# Side-chain swaps in a minibinder for a rice Josephin domain

The target was the Josephin domain of the putative ataxin-3 homolog from Oryza sativa subsp. japonica.

Target sequence: GGLLYHEVQEGKLCAVHCVNTTLQGPFFSEFDLSALAVDLDQRERQVMSEGAAGAATTAAGDFLAEGEGSHNVSLGGDFSIQVLQKALEVWDLQVIPLDSPDVGSCLFDPELETAFICHLQDHWFCIRKVNGEWYNFNSLYPAPEHLSKFYLSAFIDTLKGSGWSIFAVRGNFPKECPMATEGS

Starting binder sequence: LPSAEALGIRVRLSRPGGLVIEPPEERREEFLESYELWRAAAEEAVRRYAGHPRARRRFFIVL

All structures and outcomes here were computed from models of the binding interface rather than measured.

## Step 1: P16->D and E33->R

Following P16->D and E33->R, predicted affinity increased over the starting design. Binder loop position 16 lost its contact with target A180. In the first helix, where E33 had no steady partner, arginine formed a salt bridge with target E133 and lay against target H146. Charge complementarity plausibly helped, although neither swap was tested alone. Both entered the running best.

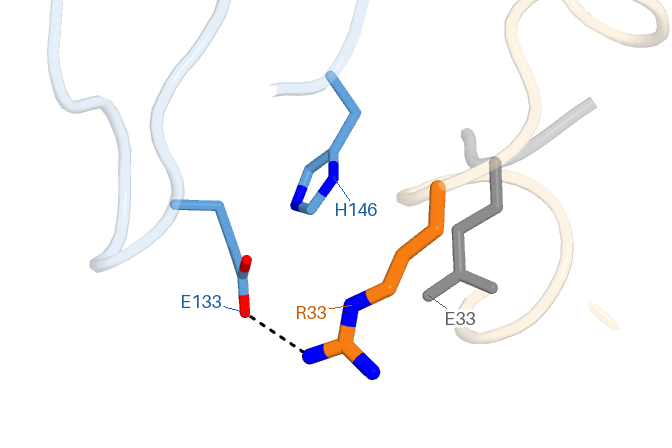
E33->R with target E133 and H146, showing the old side chain in gray, the new in orange and target residues in blue. Throughout, dashed lines are the polar contacts of just the one model drawn; the description keeps to bonds found in a majority of the models.

## Step 2: A42->Q and F60->A

In this binder, A42->Q with F60->A reduced predicted binding. A42, in the second helix, had only grazed target P142, whereas glutamine hydrogen-bonded to its backbone. In the third strand, F60 had covered target L3, Y5, A180 and T181, but alanine reached only L3. The new hydrogen bond was evidently no guarantee of a better interface, and the pair was dropped.

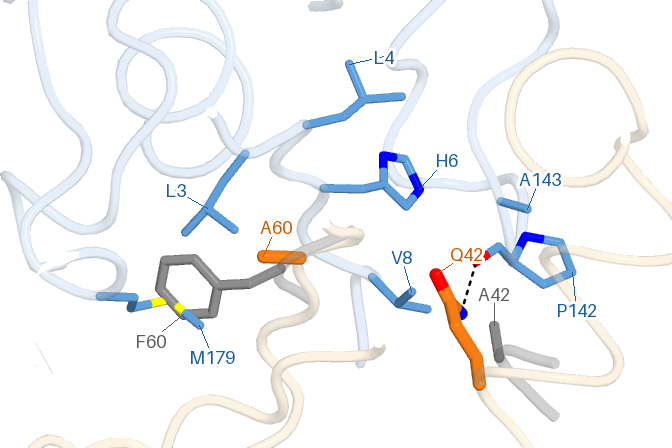
F60->A and A42->Q with target residues including L3, P142 and A143.

## Step 3: S14->A and R58->F

For S14->A with R58->F, the prediction was probably worse binding. Position 14, in the binder's first strand, moved from target T181 to M179. In the third strand, phenylalanine kept the contacts of R58 with target Y5 and E7 but missed P26. Removing a positive charge beside that glutamate may have cost something, but the swaps could not be separated. Neither was kept.

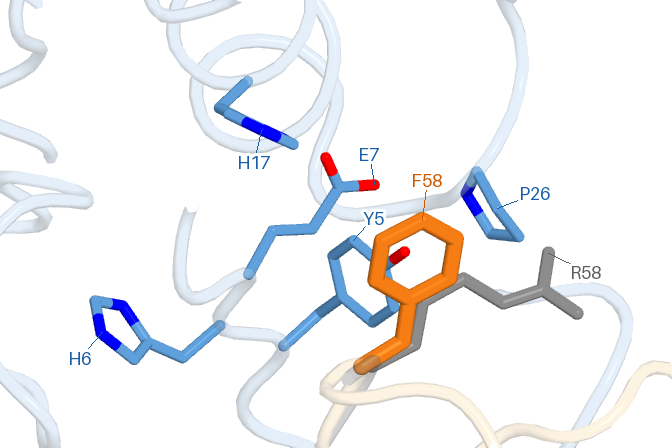
R58->F with target residues including Y5, E7 and P26.

## Step 4: A42->Q

With A42->Q alone, predicted affinity was severely compromised. Alanine had sat at the edge of target P142, and the glutamine variant could not be placed reliably on the target, so no new contacts could explain the loss. A42 stayed.

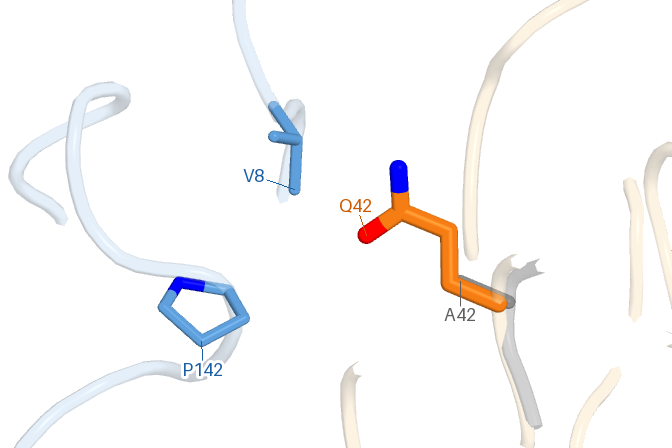
A42->Q with target V8 and P142, the old binder superimposed on the new pose.

## Step 5: G18->T

With G18->T engineered in, the binder was predicted to be a slightly tighter partner. Glycine in the second strand had made no steady contact, while threonine brushed target Y5 and P26. Its branched side chain also suits strands better than flexible glycine, which may have contributed. T18 joined the running best.

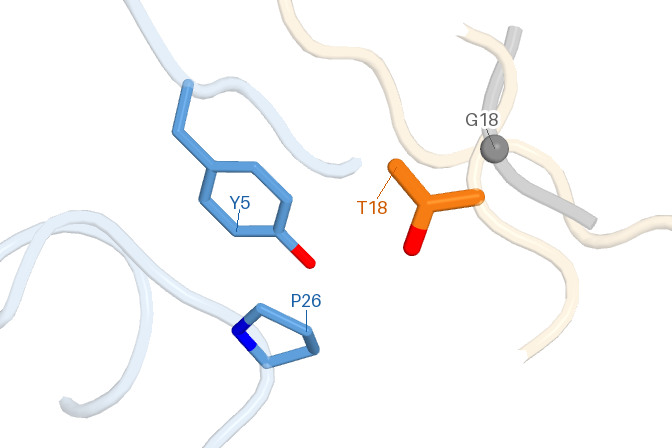
G18->T with target Y5 and P26.

## Step 6: R12->H and T18->A

The variant with R12->H and T18->A was expected to bind on par with the running best. In the first strand, R12 had hydrogen-bonded to the backbone of target A180, and histidine instead rested on target G183. Alanine gave up the light contacts of T18. A new salt bridge from binder R15 to target E182 may have offset these losses. Neither swap was retained.

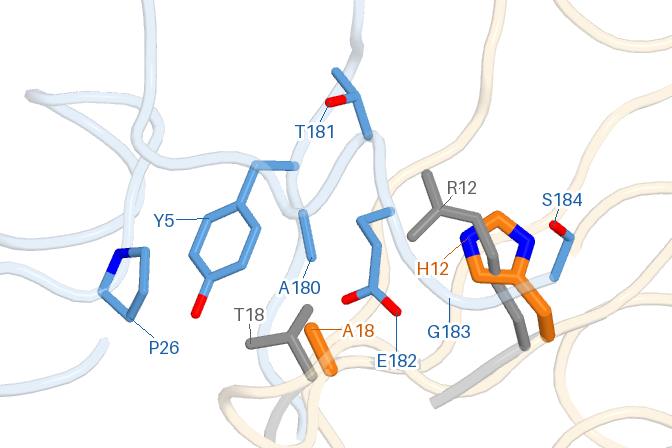
R12->H and T18->A with target residues including Y5, P26, A180 and G183.

## Step 7: A42->Q

Following A42->Q, now in the binder carrying T18, predicted affinity decreased. Glutamine lay against target A143, while binder R33 lost target H146 and binder R58 lost target P26. Every variant containing Q42 had fared worse, suggesting that a longer polar side chain here disturbed the seating of the binder. Alanine again remained.

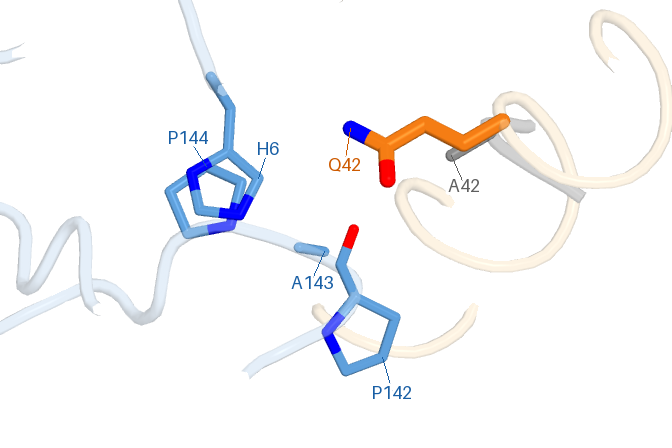
A42->Q with target H6, P142, A143 and P144.

## Step 8: R58->S and F59->T

Together, R58->S and F59->T reduced modelled binding. Serine still met target Y5 and E7 but fell short of P26. Threonine preserved the backbone pairing with target H6, yet lost the packing of F59 against target V8. The third strand apparently depended on side-chain coverage as well as backbone pairing, and both swaps were set aside.

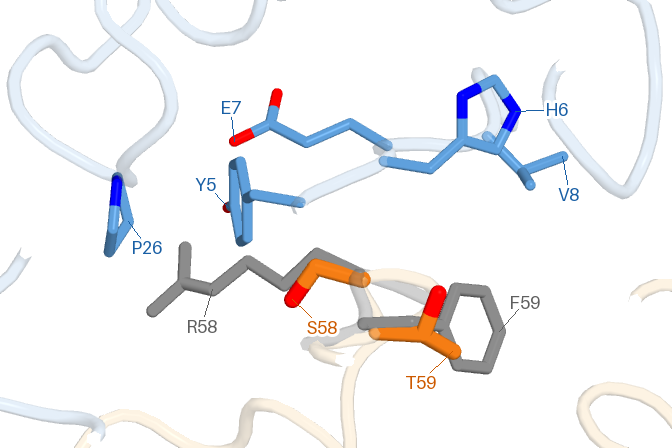
R58->S and F59->T with target Y5, H6, E7, V8 and P26.

## Step 9: R12->F and R57->W

For R12->F with R57->W, the forecast was far worse binding. Phenylalanine exchanged the hydrogen bond to target A180 for packing against target G183 and S184. At loop position 57, tryptophan kept the backbone pairing with target V8 but stopped packing against it, and added hydrogen bonds to target E10. Losing a positive charge near that acid may have hurt, though the contacts did not explain so large a drop. Both arginines stayed.

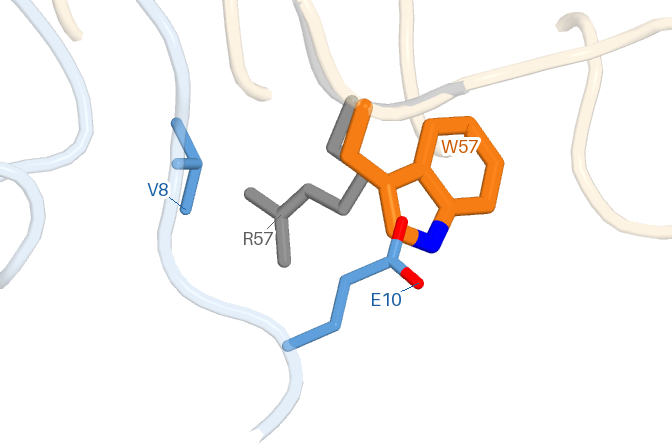
R57->W with target V8 and E10.

## Step 10: R58->V and F60->L

With R58->V and F60->L, computed affinity was compromised. Both original residues had reached target P26, and neither replacement did. Leucine also lost target A180 while retaining L3, Y5 and C177. Thinner packing around the proline was a possible cause, and the running best was unchanged.

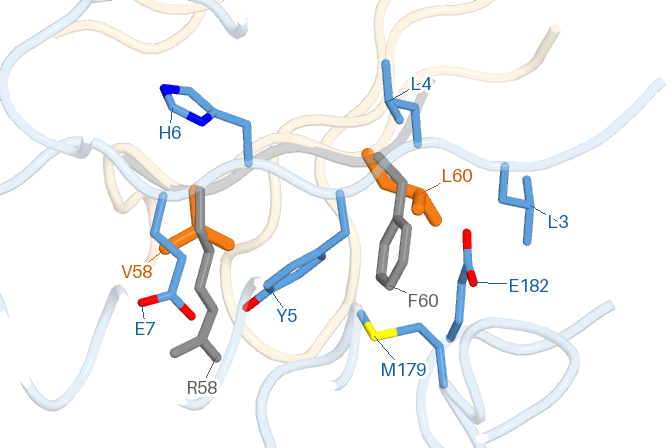
F60->L and R58->V with target residues including L3, Y5 and E7.

## Step 11: Y35->P and F60->A

With Y35->P and F60->A built in, the binder was modelled as an essentially unchanged partner. Y35, in the second helix, had covered target P142, A143 and E145, whereas proline only skimmed A143. A60 again touched only target L3. New contacts from binder R12 and S14 to target M179, and from binder R15 to target E182, may have compensated. The pair was not adopted.

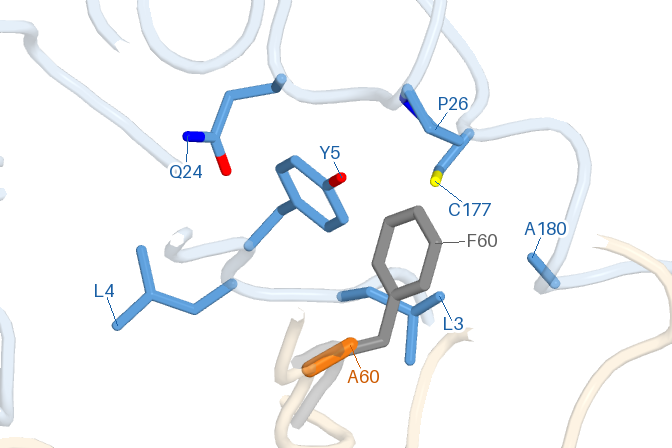
F60->A with target residues including L3, Y5, P26, C177 and A180.

## Step 12: R58->F and F60->K

The variant with R58->F and F60->K was predicted to match the running best. F58 traded target P26 for H17, and lysine left the largely nonpolar patch under F60 for target G2. Binder R28 gained contacts with target L3 and S184, perhaps balancing the loss. Neither swap went forward.

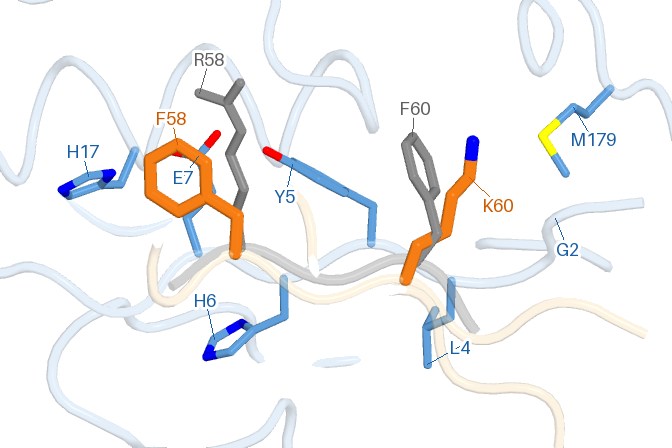
F60->K and R58->F with target residues including G2, Y5, E7 and H17.

## Step 13: L32->A and F60->A

Following L32->A and F60->A, predicted affinity increased. In the first helix, the backbone of L32 had hydrogen-bonded to target Y135, while alanine only grazed target L4 and Y135. A60 retained just target L3. Elsewhere, binder R12 hydrogen-bonded to the backbone of target M179, the backbone of binder R15 bonded to target E182, and binder D16 met target P26.

Smaller side chains may have let these other residues settle closer. However, similar hydrogen bonds had appeared in step 11 without a net gain, and neither alanine was tested alone. Both entered the running best.

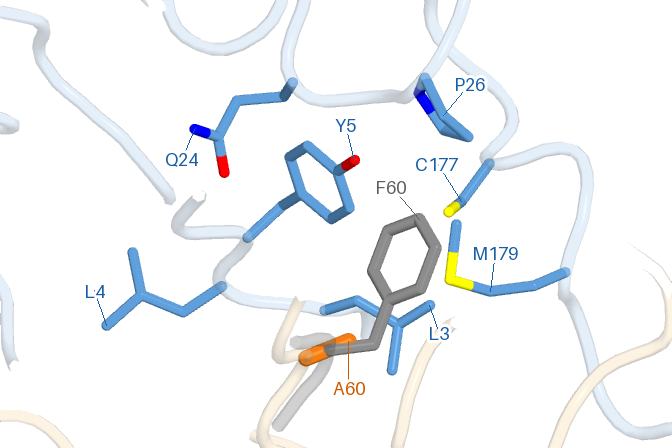
F60->A with target residues including L3, Y5, P26 and M179.

## Step 14: R33->H

In this binder, R33->H did not appreciably alter predicted binding. Histidine kept the packing against target E133 and H146 but lost the salt bridge. This suggested that the bridge was dispensable, and that any contribution of position 33 in step 1 could have come from packing or from removing a negative charge. R33 remained.

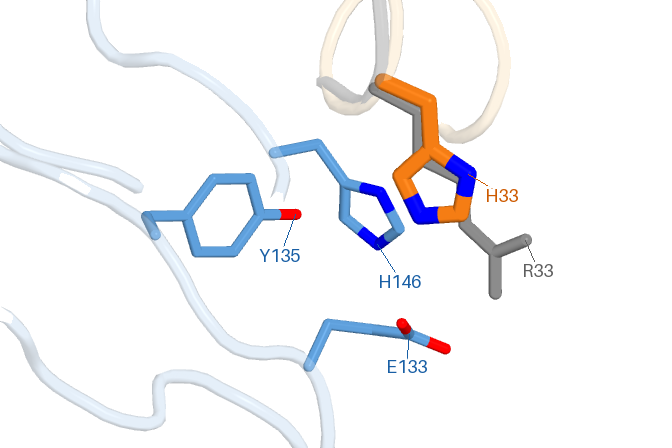
R33->H with target E133, Y135 and H146.

## Step 15: V62->Y

For V62->Y, the prediction was likely no change in binding. Both side chains lay against target L3 from the third strand, so the larger ring found no additional partner. A new salt bridge between binder R58 and target E7 brought no evident benefit. Valine was kept.

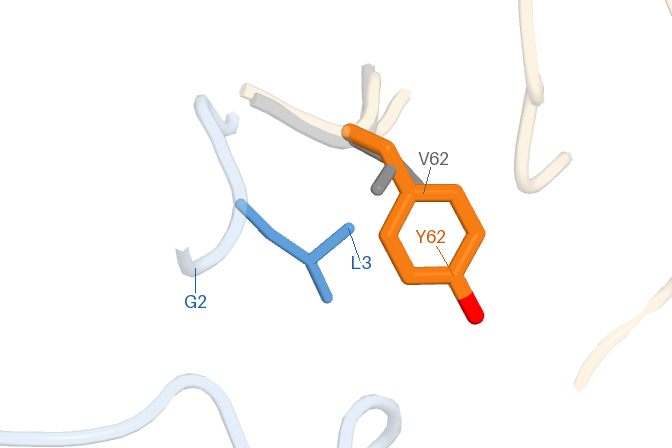
V62->Y with target G2 and L3.

## Step 16: R15->L

With R15->L, modelled affinity was essentially unaltered. Leucine preserved both the packing against target E182 and the hydrogen bond to it from the binder's loop backbone. Neither interaction required a charged side chain, which probably explained the tolerance. R15 stayed.

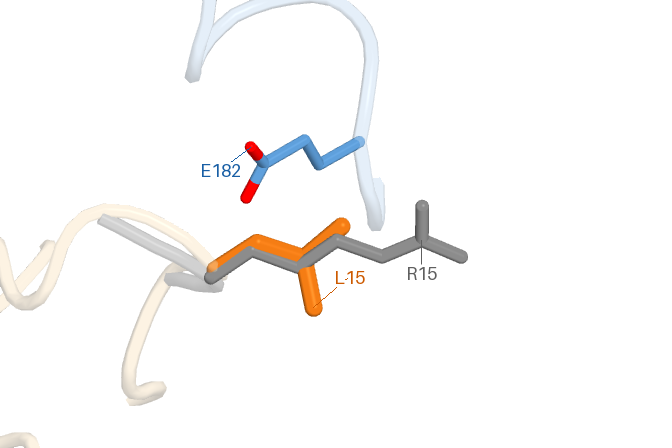
R15->L with target E182.

## Step 17: R10->N and Y35->I

With R10->N and Y35->I engineered in, the binder was predicted to be a slightly looser partner. Position 10, in the first strand, had no steady target contact before or after. Isoleucine met target E145 in place of P142 and A143. That shift may have mattered, although the variant with proline here had held level in step 11. The pair was dropped.

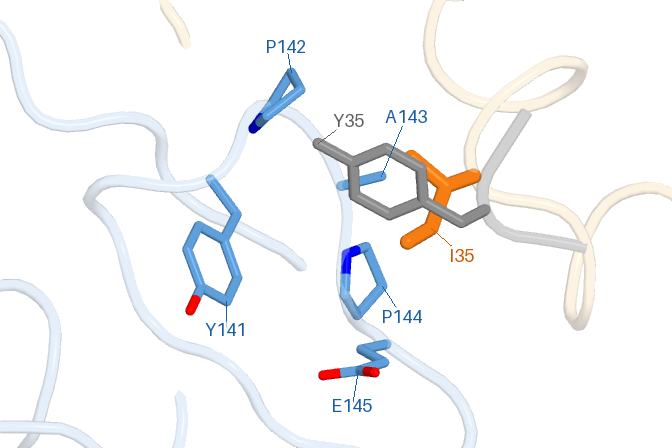
Y35->I with target residues including P142, A143 and E145.

## The resulting design

The overall best came from step 13 and carried P16->D, G18->T, L32->A, E33->R and F60->A. It was predicted to bind far better than the start, with a confidently modelled interface.

Final binder sequence: LPSAEALGIRVRLSRDGTLVIEPPEERREEFARSYELWRAAAEEAVRRYAGHPRARRRFAIVL

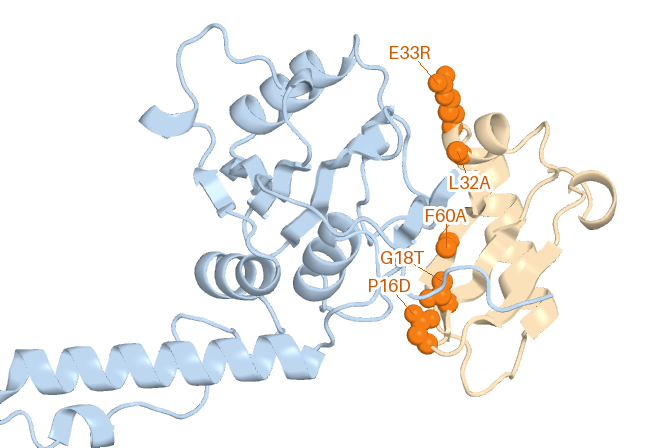
The whole final complex, with the target in pale blue, the binder in pale orange and side chains that differ from the start as orange spheres.

## What this target wants from a binder

The predictions favored an extended segment in which binder positions 57, 59, 61 and 63 paired backbones with target V8, H6, L4 and G2. The preferred side chains were arginine at 57 beside target E10, arginine at 58 across target Y5, E7 and P26, and phenylalanine at 59 against target V8, although these preferences rested on paired swaps. Alanine sufficed at 60 and was favored together with alanine at 32.

On the helical face, binder Y35, W38 and R39 covered the target loop from P142 to P144, and either arginine or histidine at 33 suited target E133 and H146. Binder R12, T18 and V20 gathered around target M179, with threonine slightly preferred over glycine at 18. Positions 15 and 62 tolerated leucine and tyrosine, respectively.

The predictions argued most clearly against glutamine in place of the small alanine at 42, and against replacing R12 and R57 together with aromatic residues. They also disfavored shortening R58 along with F59 or F60.